Fitting a minibinder to the UPF0301 protein CL571_03565

The chosen site on CL571_03565, a UPF0301 protein from Alphaproteobacteria, poses a mixed chemical problem. Greasy side chains lie beside charged loops and an exposed strand edge, so a binder has to displace water from very different kinds of surface.

The target sequence: MKGYYLKGNIICALPQLKDIFFSRSIIYITHHNKDGAVGIVLNYKIMNIKGAELFKKLHIQDVKSQVEKEFPFHIGGPLNQNNGFILHSNDYKSEFTLKVTNKVKLTCSTDIISDIAKNKGPKKFFISLGYSGWGPGQLEEEIKNNSWINIKEELDLLFDIDSEKKWSKAIKKTGIDFTKFSSFSGNA

The starting 93-residue minibinder: GLSEESEAAIAAVVALVIKLREILEAARNTKGKAEVRFPLENTKYEVIVEIEKKGDVAYLRIYLRNLETGKRKLIVTATLDVKKGEMEQIPEN

Here is the predicted structure of the unmutated complex.
Amino acid sequence: MKGYYLKGNIICALPQLKDIFFSRSIIYITHHNKDGAVGIVLNYKIMNIKGAELFKKLHIQDVKSQVEKEFPFHIGGPLNQNNGFILHSNDYKSEFTLKVTNKVKLTCSTDIISDIAKNKGPKKFFISLGYSGWGPGQLEEEIKNNSWINIKEELDLLFDIDSEKKWSKAIKKTGIDFTKFSSFSGNA
Amino acid sequence: GLSEESEAAIAAVVALVIKLREILEAARNTKGKAEVRFPLENTKYEVIVEIEKKGDVAYLRIYLRNLETGKRKLIVTATLDVKKGEMEQIPEN
Repeated sequence: MKGYYLKGNIICALPQLKDIFFSRSIIYITHHNKDGAVGIVLNYKIMNIKGAELFKKLHIQDVKSQVEKEFPFHIGGPLNQNNGFILHSNDYKSEFTLKVTNKVKLTCSTDIISDIAKNKGPKKFFISLGYSGWGPGQLEEEIKNNSWINIKEELDLLFDIDSEKKWSKAIKKTGIDFTKFSSFSGNA
Repeated sequence: GLSEESEAAIAAVVALVIKLREILEAARNTKGKAEVRFPLENTKYEVIVEIEKKGDVAYLRIYLRNLETGKRKLIVTATLDVKKGEMEQIPEN
């Protein structure tokens, strides 16, 4: 079972995936063991919020900058969308955090937003609501059945590439020619 | 569709991130062993975090407990660096 777990990997939906919610999704896996997996969808942007509005909603004091910046918010999955999760780069020292990999950490604390408002935040971050889950063996079976293809951690896919371009760029990195998937090309 | 237990196990993993401040405080305040429990809202389950501190590292064993049967299942093992406040999942033995 060791070596089959995909923590820190990115998975890309292939056209065979029948689940409508995850069609053309790209997901960062934050937890994977014998009892299941957890991931955050990277390409489902729902809105931009101006810093002024965000900092006001969170009652942030001593705002130094970022008030005109647009902060993109994403849906991380269908589960528990009332909770926010922030993936961030390792240059930022959080008071408490979950280490996913040596380069990427995860927090639900709004303290990171306060630090961003004070120009003390991480260089890179990704804000999402909710998460995606797989039961025991489920992700492994879905990979085996070609519902997903995995790639190693890619910070630009997490943090830099526009959400609408993430899936196509990830697929190109795999070398798969998706024009050969008849069900995908036949939907026009 | 996931079973109730599988959904609860996934929710428990996510709850560790949400409850990390409380877990860290418990680990910092013990000289050896501690425990944090919290219910998973809208389920028949609770999460039990068993903490064993060795120097600046706390070893965590996280269980999902069925409140109706009392049975529990180990779902995560992790380390927590009590100085940095950094939790990392580790492979089960």

Nothing here is measured in a lab: both the structures and the effect of each change are computed predictions.

The binder's first helix lies across target V38, F85, L98 and Y131, while its fifth strand pairs with the backbone of target T97 and K99. Each variant is made from the best design so far, called the template. Residues belong to the binder unless marked as the target's.

L2 grazes the target around W134, and K53 has no steady partner. Does L2→M/K53→R improve, impair or maintain binding?

Result: It is predicted to improve binding and becomes the template. M2 settles against target G133, W134 and G135, while R53 stays unengaged. Flexible methionine may follow this surface better, though neither change is tested alone.

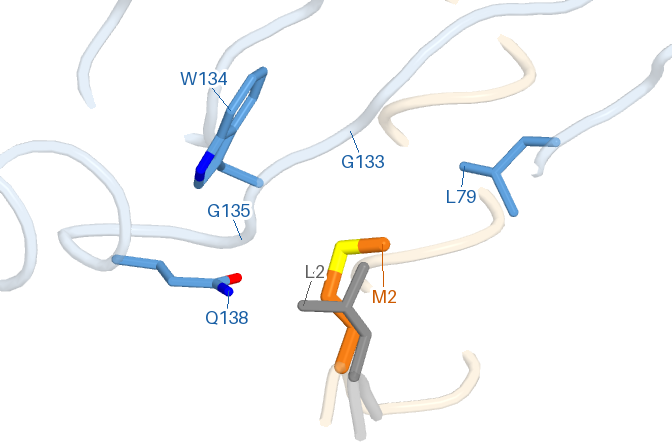
L2→M near target G133, W134 and G135, with the old side chain gray, the new one orange and the target's residues blue. The close-ups each come from a single predicted structure, whose polar contacts are dashed; some don't hold up in repeat predictions, and the text doesn't count them.

Q89, on the fifth strand, touches and hydrogen-bonds to target H31. Is Q89→F an upgrade?

Result: Yes, a predicted upgrade, and it is kept. F89 loses the hydrogen bond but spans target H31 and L98, probably burying more nonpolar surface. Nearby, E92 gains contacts with target N33 and K34, although V13 loses target V38.

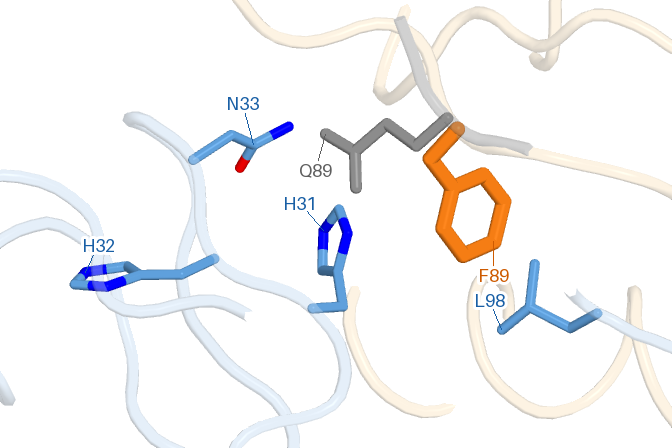
Q89→F beside target H31, N33 and L98.

M87 makes backbone hydrogen bonds with target T97 and K99 and rests on target L98. What is the effect of M87→L on binding?

Result: Neutral in the prediction, so M87 stays. Leucine keeps the same contacts, as might be expected of a similarly sized hydrophobic residue.

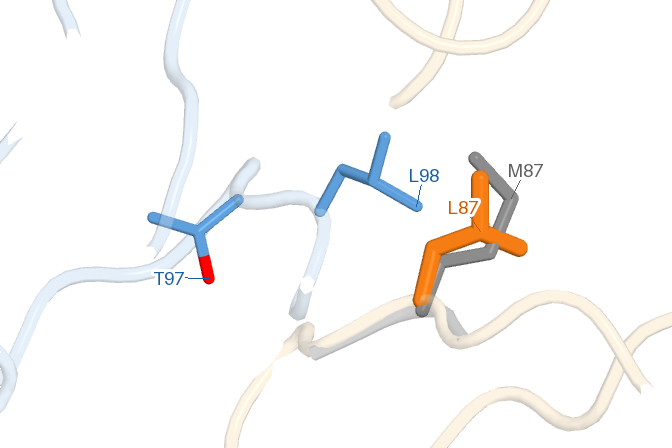
M87→L beside target T97 and L98.

I10, in the helix, sits against target G36, V38 and Y131. K73 forms a salt bridge with target D35, and K84 brushes target S94 and E95. Is I10→R/K73→H/K84→T worse than the template?

Result: Yes, it is predicted to be far worse. R10 hydrogen-bonds to the backbone of target D35 and W134 but leaves target V38 and Y131. H73 loses the salt bridge, and T84 remains peripheral. Lost packing and lost charge pairing could both contribute.

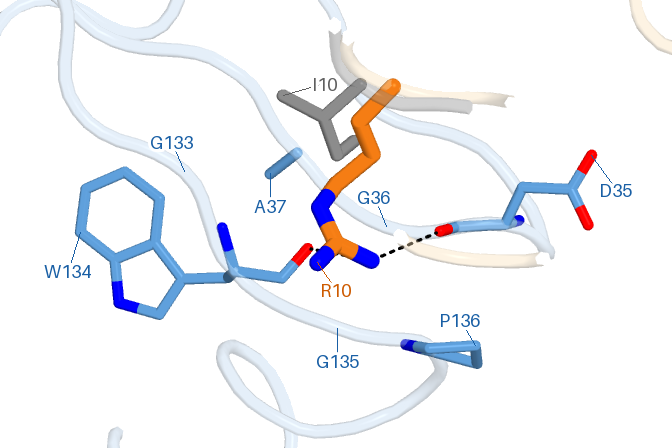
I10→R near target D35, G36 and W134.

R28 pairs with the charge of target E95, and the backbone of I75 hydrogen-bonds to target N33. Will R28→M/I75→F let the binder engage more strongly?

Result: No, much less strongly by prediction, with no reliable bound arrangement. Methionine cannot keep the salt bridge and phenylalanine may crowd the fourth strand, but their effects cannot be separated.

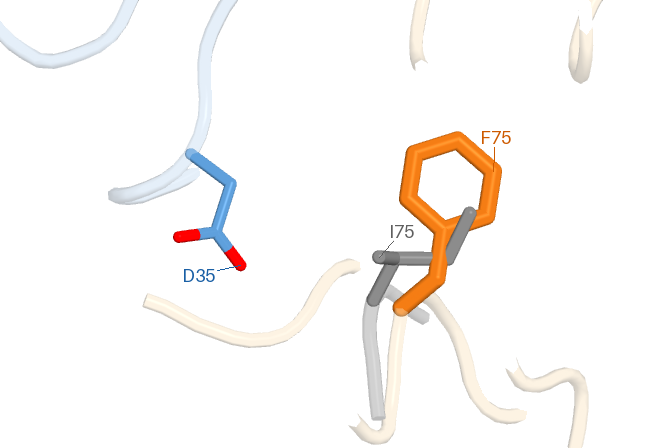
I75→F near target D35, overlaid on the template's pose.

K73 pairs with target D35, while M87 covers target L98. Is there any binding benefit from K73→L/M87→R?

Result: None. It is a large predicted liability, and the binder's placement becomes uncertain. Removing a salt bridge and putting charge against a leucine are both plausible causes.

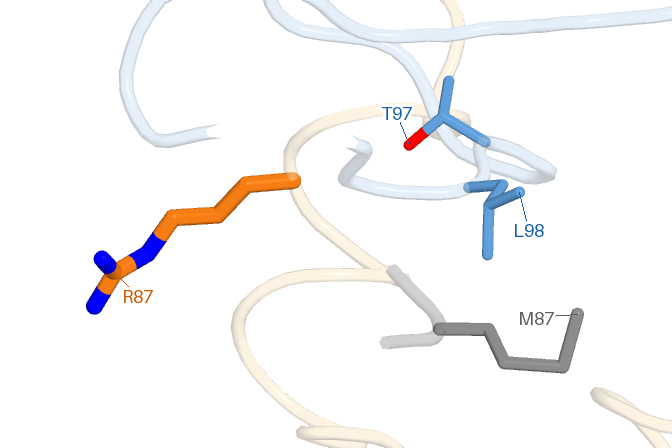
M87→R near target T97 and L98, overlaid on the template's pose.

K83 skims target E95. E92, in the tail, touches target N33 and forms a salt bridge and hydrogen bond with target K34. Does K83→R/E92→R help, hurt or preserve binding?

Result: It is expected to hurt badly. Neither arginine holds a steady contact, and G85 loses its backbone bond to target F96. Repulsion between R92 and target K34 may be part of the cost.

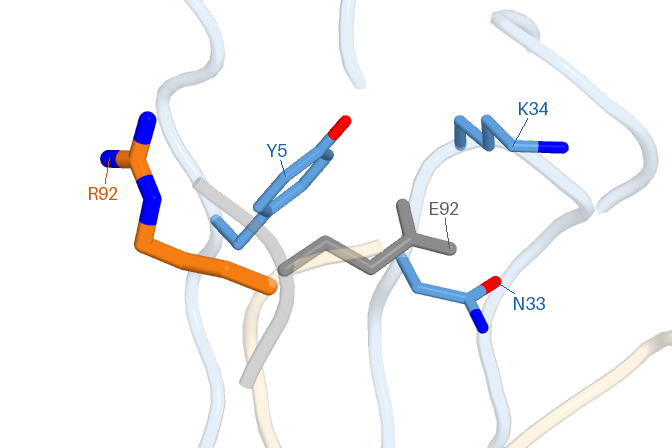
E92→R near target Y5, N33 and K34.

F89 lies across target H31 and L98. Is F89→N a step up?

Result: No, it is a steep predicted downgrade, with no convincing complex. Small, polar asparagine probably cannot cover the patch that the ring fills.

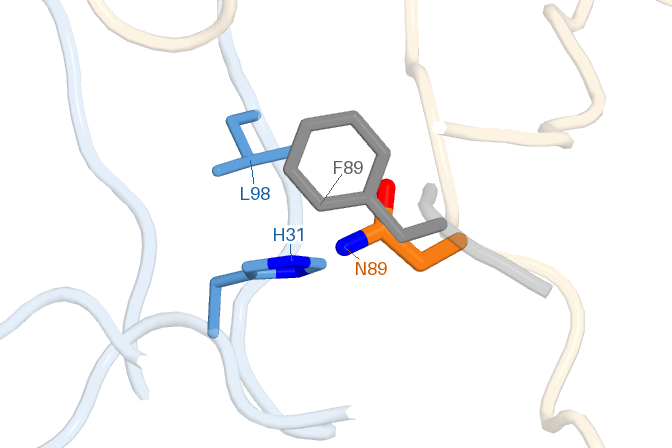
F89→N near target H31 and L98, overlaid on the template's pose.

I10 nestles among target G36, V38 and Y131. What does I10→E do to binding?

Result: The computed effect is strongly negative, and no dependable pose emerges. Burying a carboxylate on this largely nonpolar patch is probably too costly.

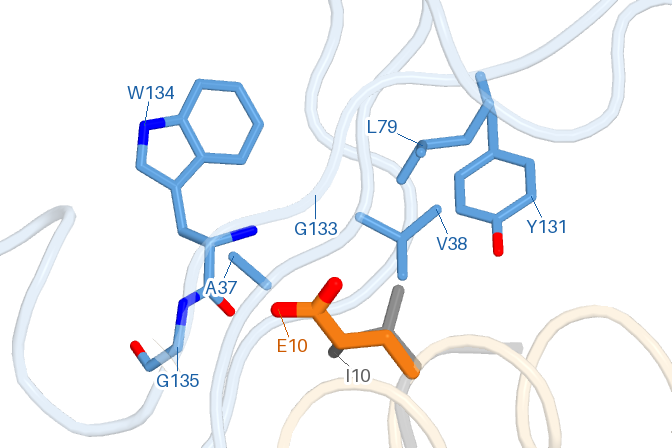
I10→E near target V38, Y131 and W134.

E92 pairs with target K34 but also lies near the like charge of target D35. Is E92→D worse at binding?

Result: No, it is predicted to be better and joins the template. D92 still touches target N33 and K34 and bonds to the latter's backbone. Both the salt bridge and the close approach to target D35 disappear, suggesting that the shorter side chain sheds more repulsion than attraction.

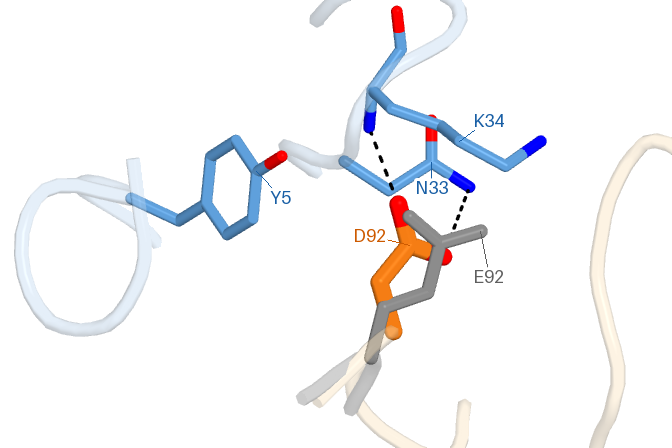
E92→D near target Y5, N33 and K34.

R65, on the third strand, makes no lasting target contact. Will R65→H strengthen the binder's hold?

Result: No, modelled binding is about as strong, and R65 stays. Histidine is also out of reach, and the loss of contact between I10 and target Y131 has little apparent effect.

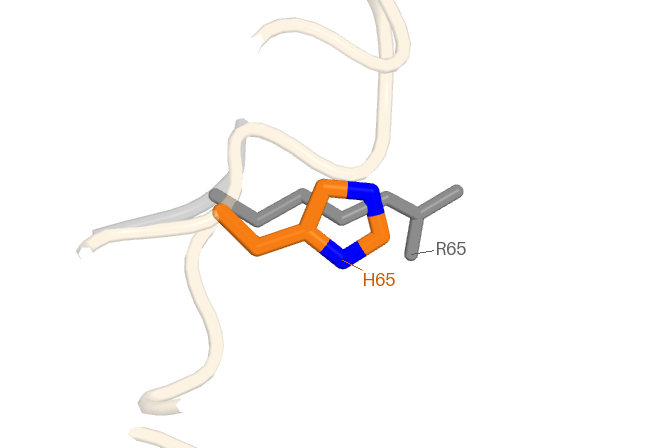
R65→H, with no target residue close enough to draw.

V76, on the fourth strand, touches target H31, and M87 leans on target L98. Does V76→Q/M87→F bring any benefit?

Result: None, and the predicted harm is large. Yet Q76 adds hydrogen bonds to target H31 and N33, F87 preserves the strand pairing, and R21 gains a salt bridge with target D111. The contacts do not explain this loss.

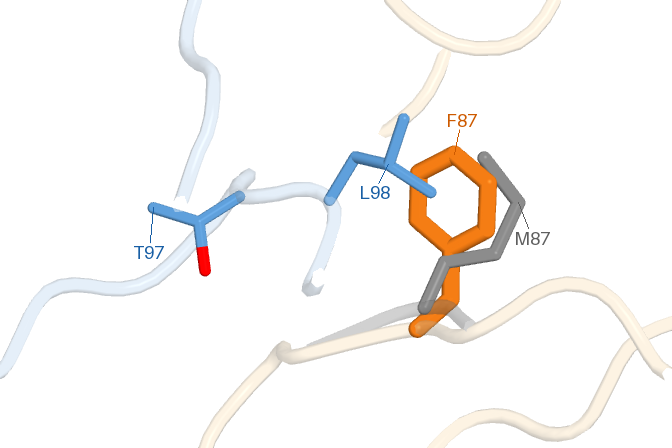
M87→F beside target T97 and L98.

S6 lightly touches target G135 and P136, I10 now meets target G36, V38, Y131 and W134, and R61 has no steady partner. Does S6→A/I10→V/R61→K improve, impair or maintain binding?

Result: Predicted binding improves, and all three changes carry forward. A6 remains marginal and K61 unengaged. V10 contacts target Y131 and G133, while V13 regains target V38. A smaller hydrophobic residue may let the helix seat better, but no single change can take the credit.

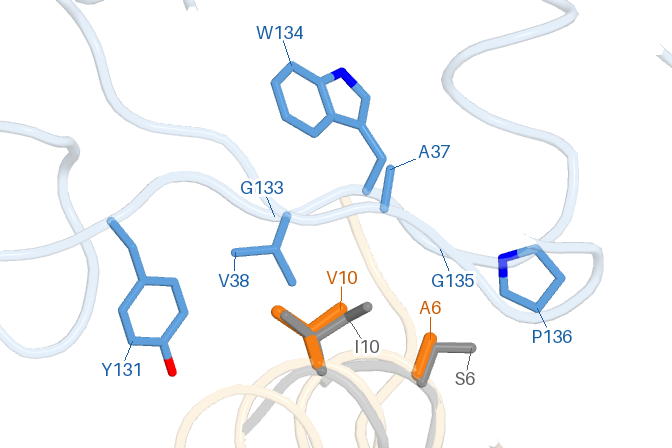
S6→A/I10→V near target V38, Y131, G133 and P136.

E88, on the fifth strand, lies along target K99 and forms a salt bridge with it. Is E88→K an upgrade?

Result: No, it is a major predicted downgrade, leaving the binder without a clear placement. Facing lysines probably repel each other just where the strands pair.

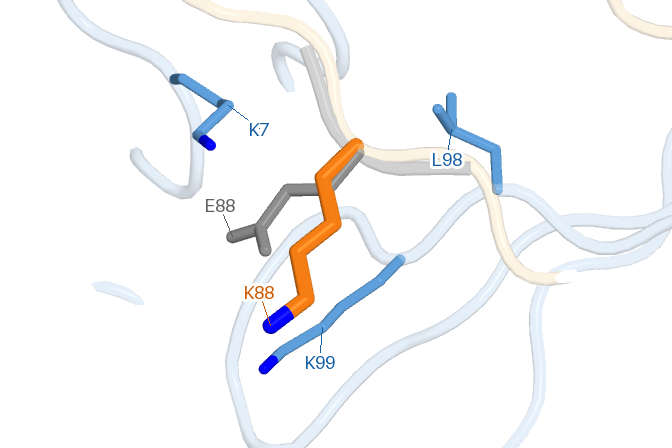
E88→K near target K7, L98 and K99, overlaid on the template's pose.

M2 covers target G133 to G135, V14 sits among target V38, F85 and Y131, and D92 meets target Y5, N33 and K34. What is the effect of M2→A/V14→D/D92→E?

Result: Sharply negative in the prediction, with no trustworthy complex. Burying D14 is a likely culprit, but the variant also trims M2 and reverses a favorable change.

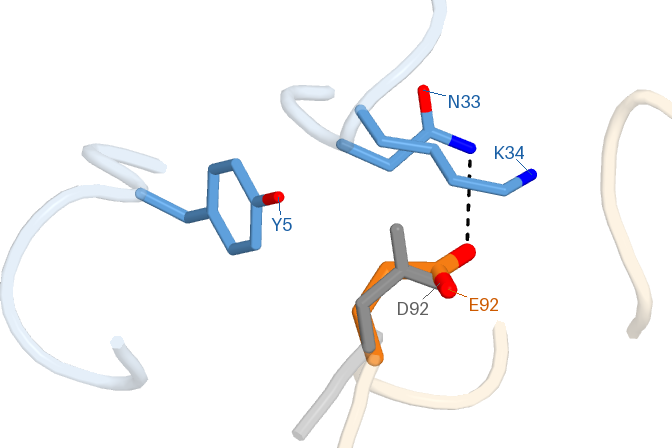
D92→E near target Y5, N33 and K34.

L16 belongs to the first helix but has no stable target contact. Does L16→A make binding worse?

Result: No, predicted binding is better, and the change is kept. A16 does not engage the target either, so the contacts leave this gain unexplained.

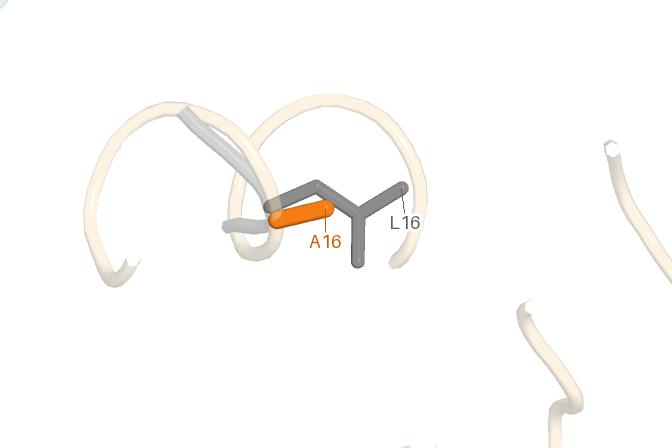
L16→A, with no target residue close enough to draw.

That variant is the best overall. It carries L2→M/S6→A/I10→V/L16→A/K53→R/R61→K/Q89→F/E92→D, has a confidently modelled interface, and is predicted to bind far better than the starting design.

The final sequence: GMSEEAEAAVAAVVAAVIKLREILEAARNTKGKAEVRFPLENTKYEVIVEIERKGDVAYLKIYLRNLETGKRKLIVTATLDVKKGEMEFIPDN

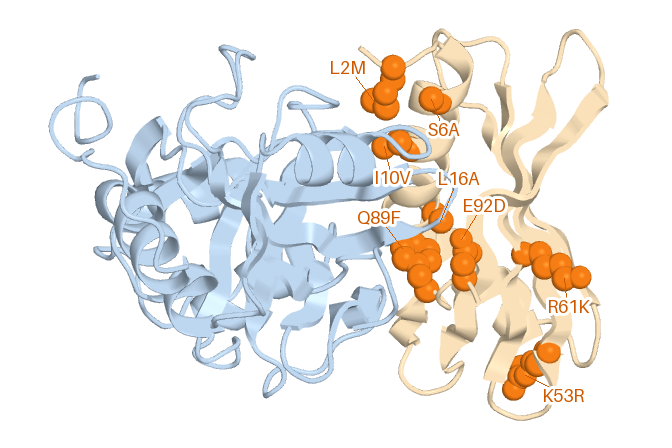
The final complex, with the target pale blue, the binder pale orange and side chains that differ from the start as orange spheres.

For this target, the predictions favor a nonpolar helix face, with V10, V13, V14, V17, I18 and L20 covering the patch around target V38, F85, F96, L98 and Y131. Beside it, they favor a strand paired through G85 and M87, with methionine or leucine at position 87 and an aromatic ring at 89 spanning target H31 and L98.

Around the rim, the preferred design places E88 by target K99 and the short D92 by target N33 and K34. It also keeps R28, K73 and E86 opposite target E95, D35 and K105 respectively, though none of those three is tested alone. The predictions argue against charge at position 10 and probably 14, a small polar residue at 89, and positive side chains facing the target's lysines.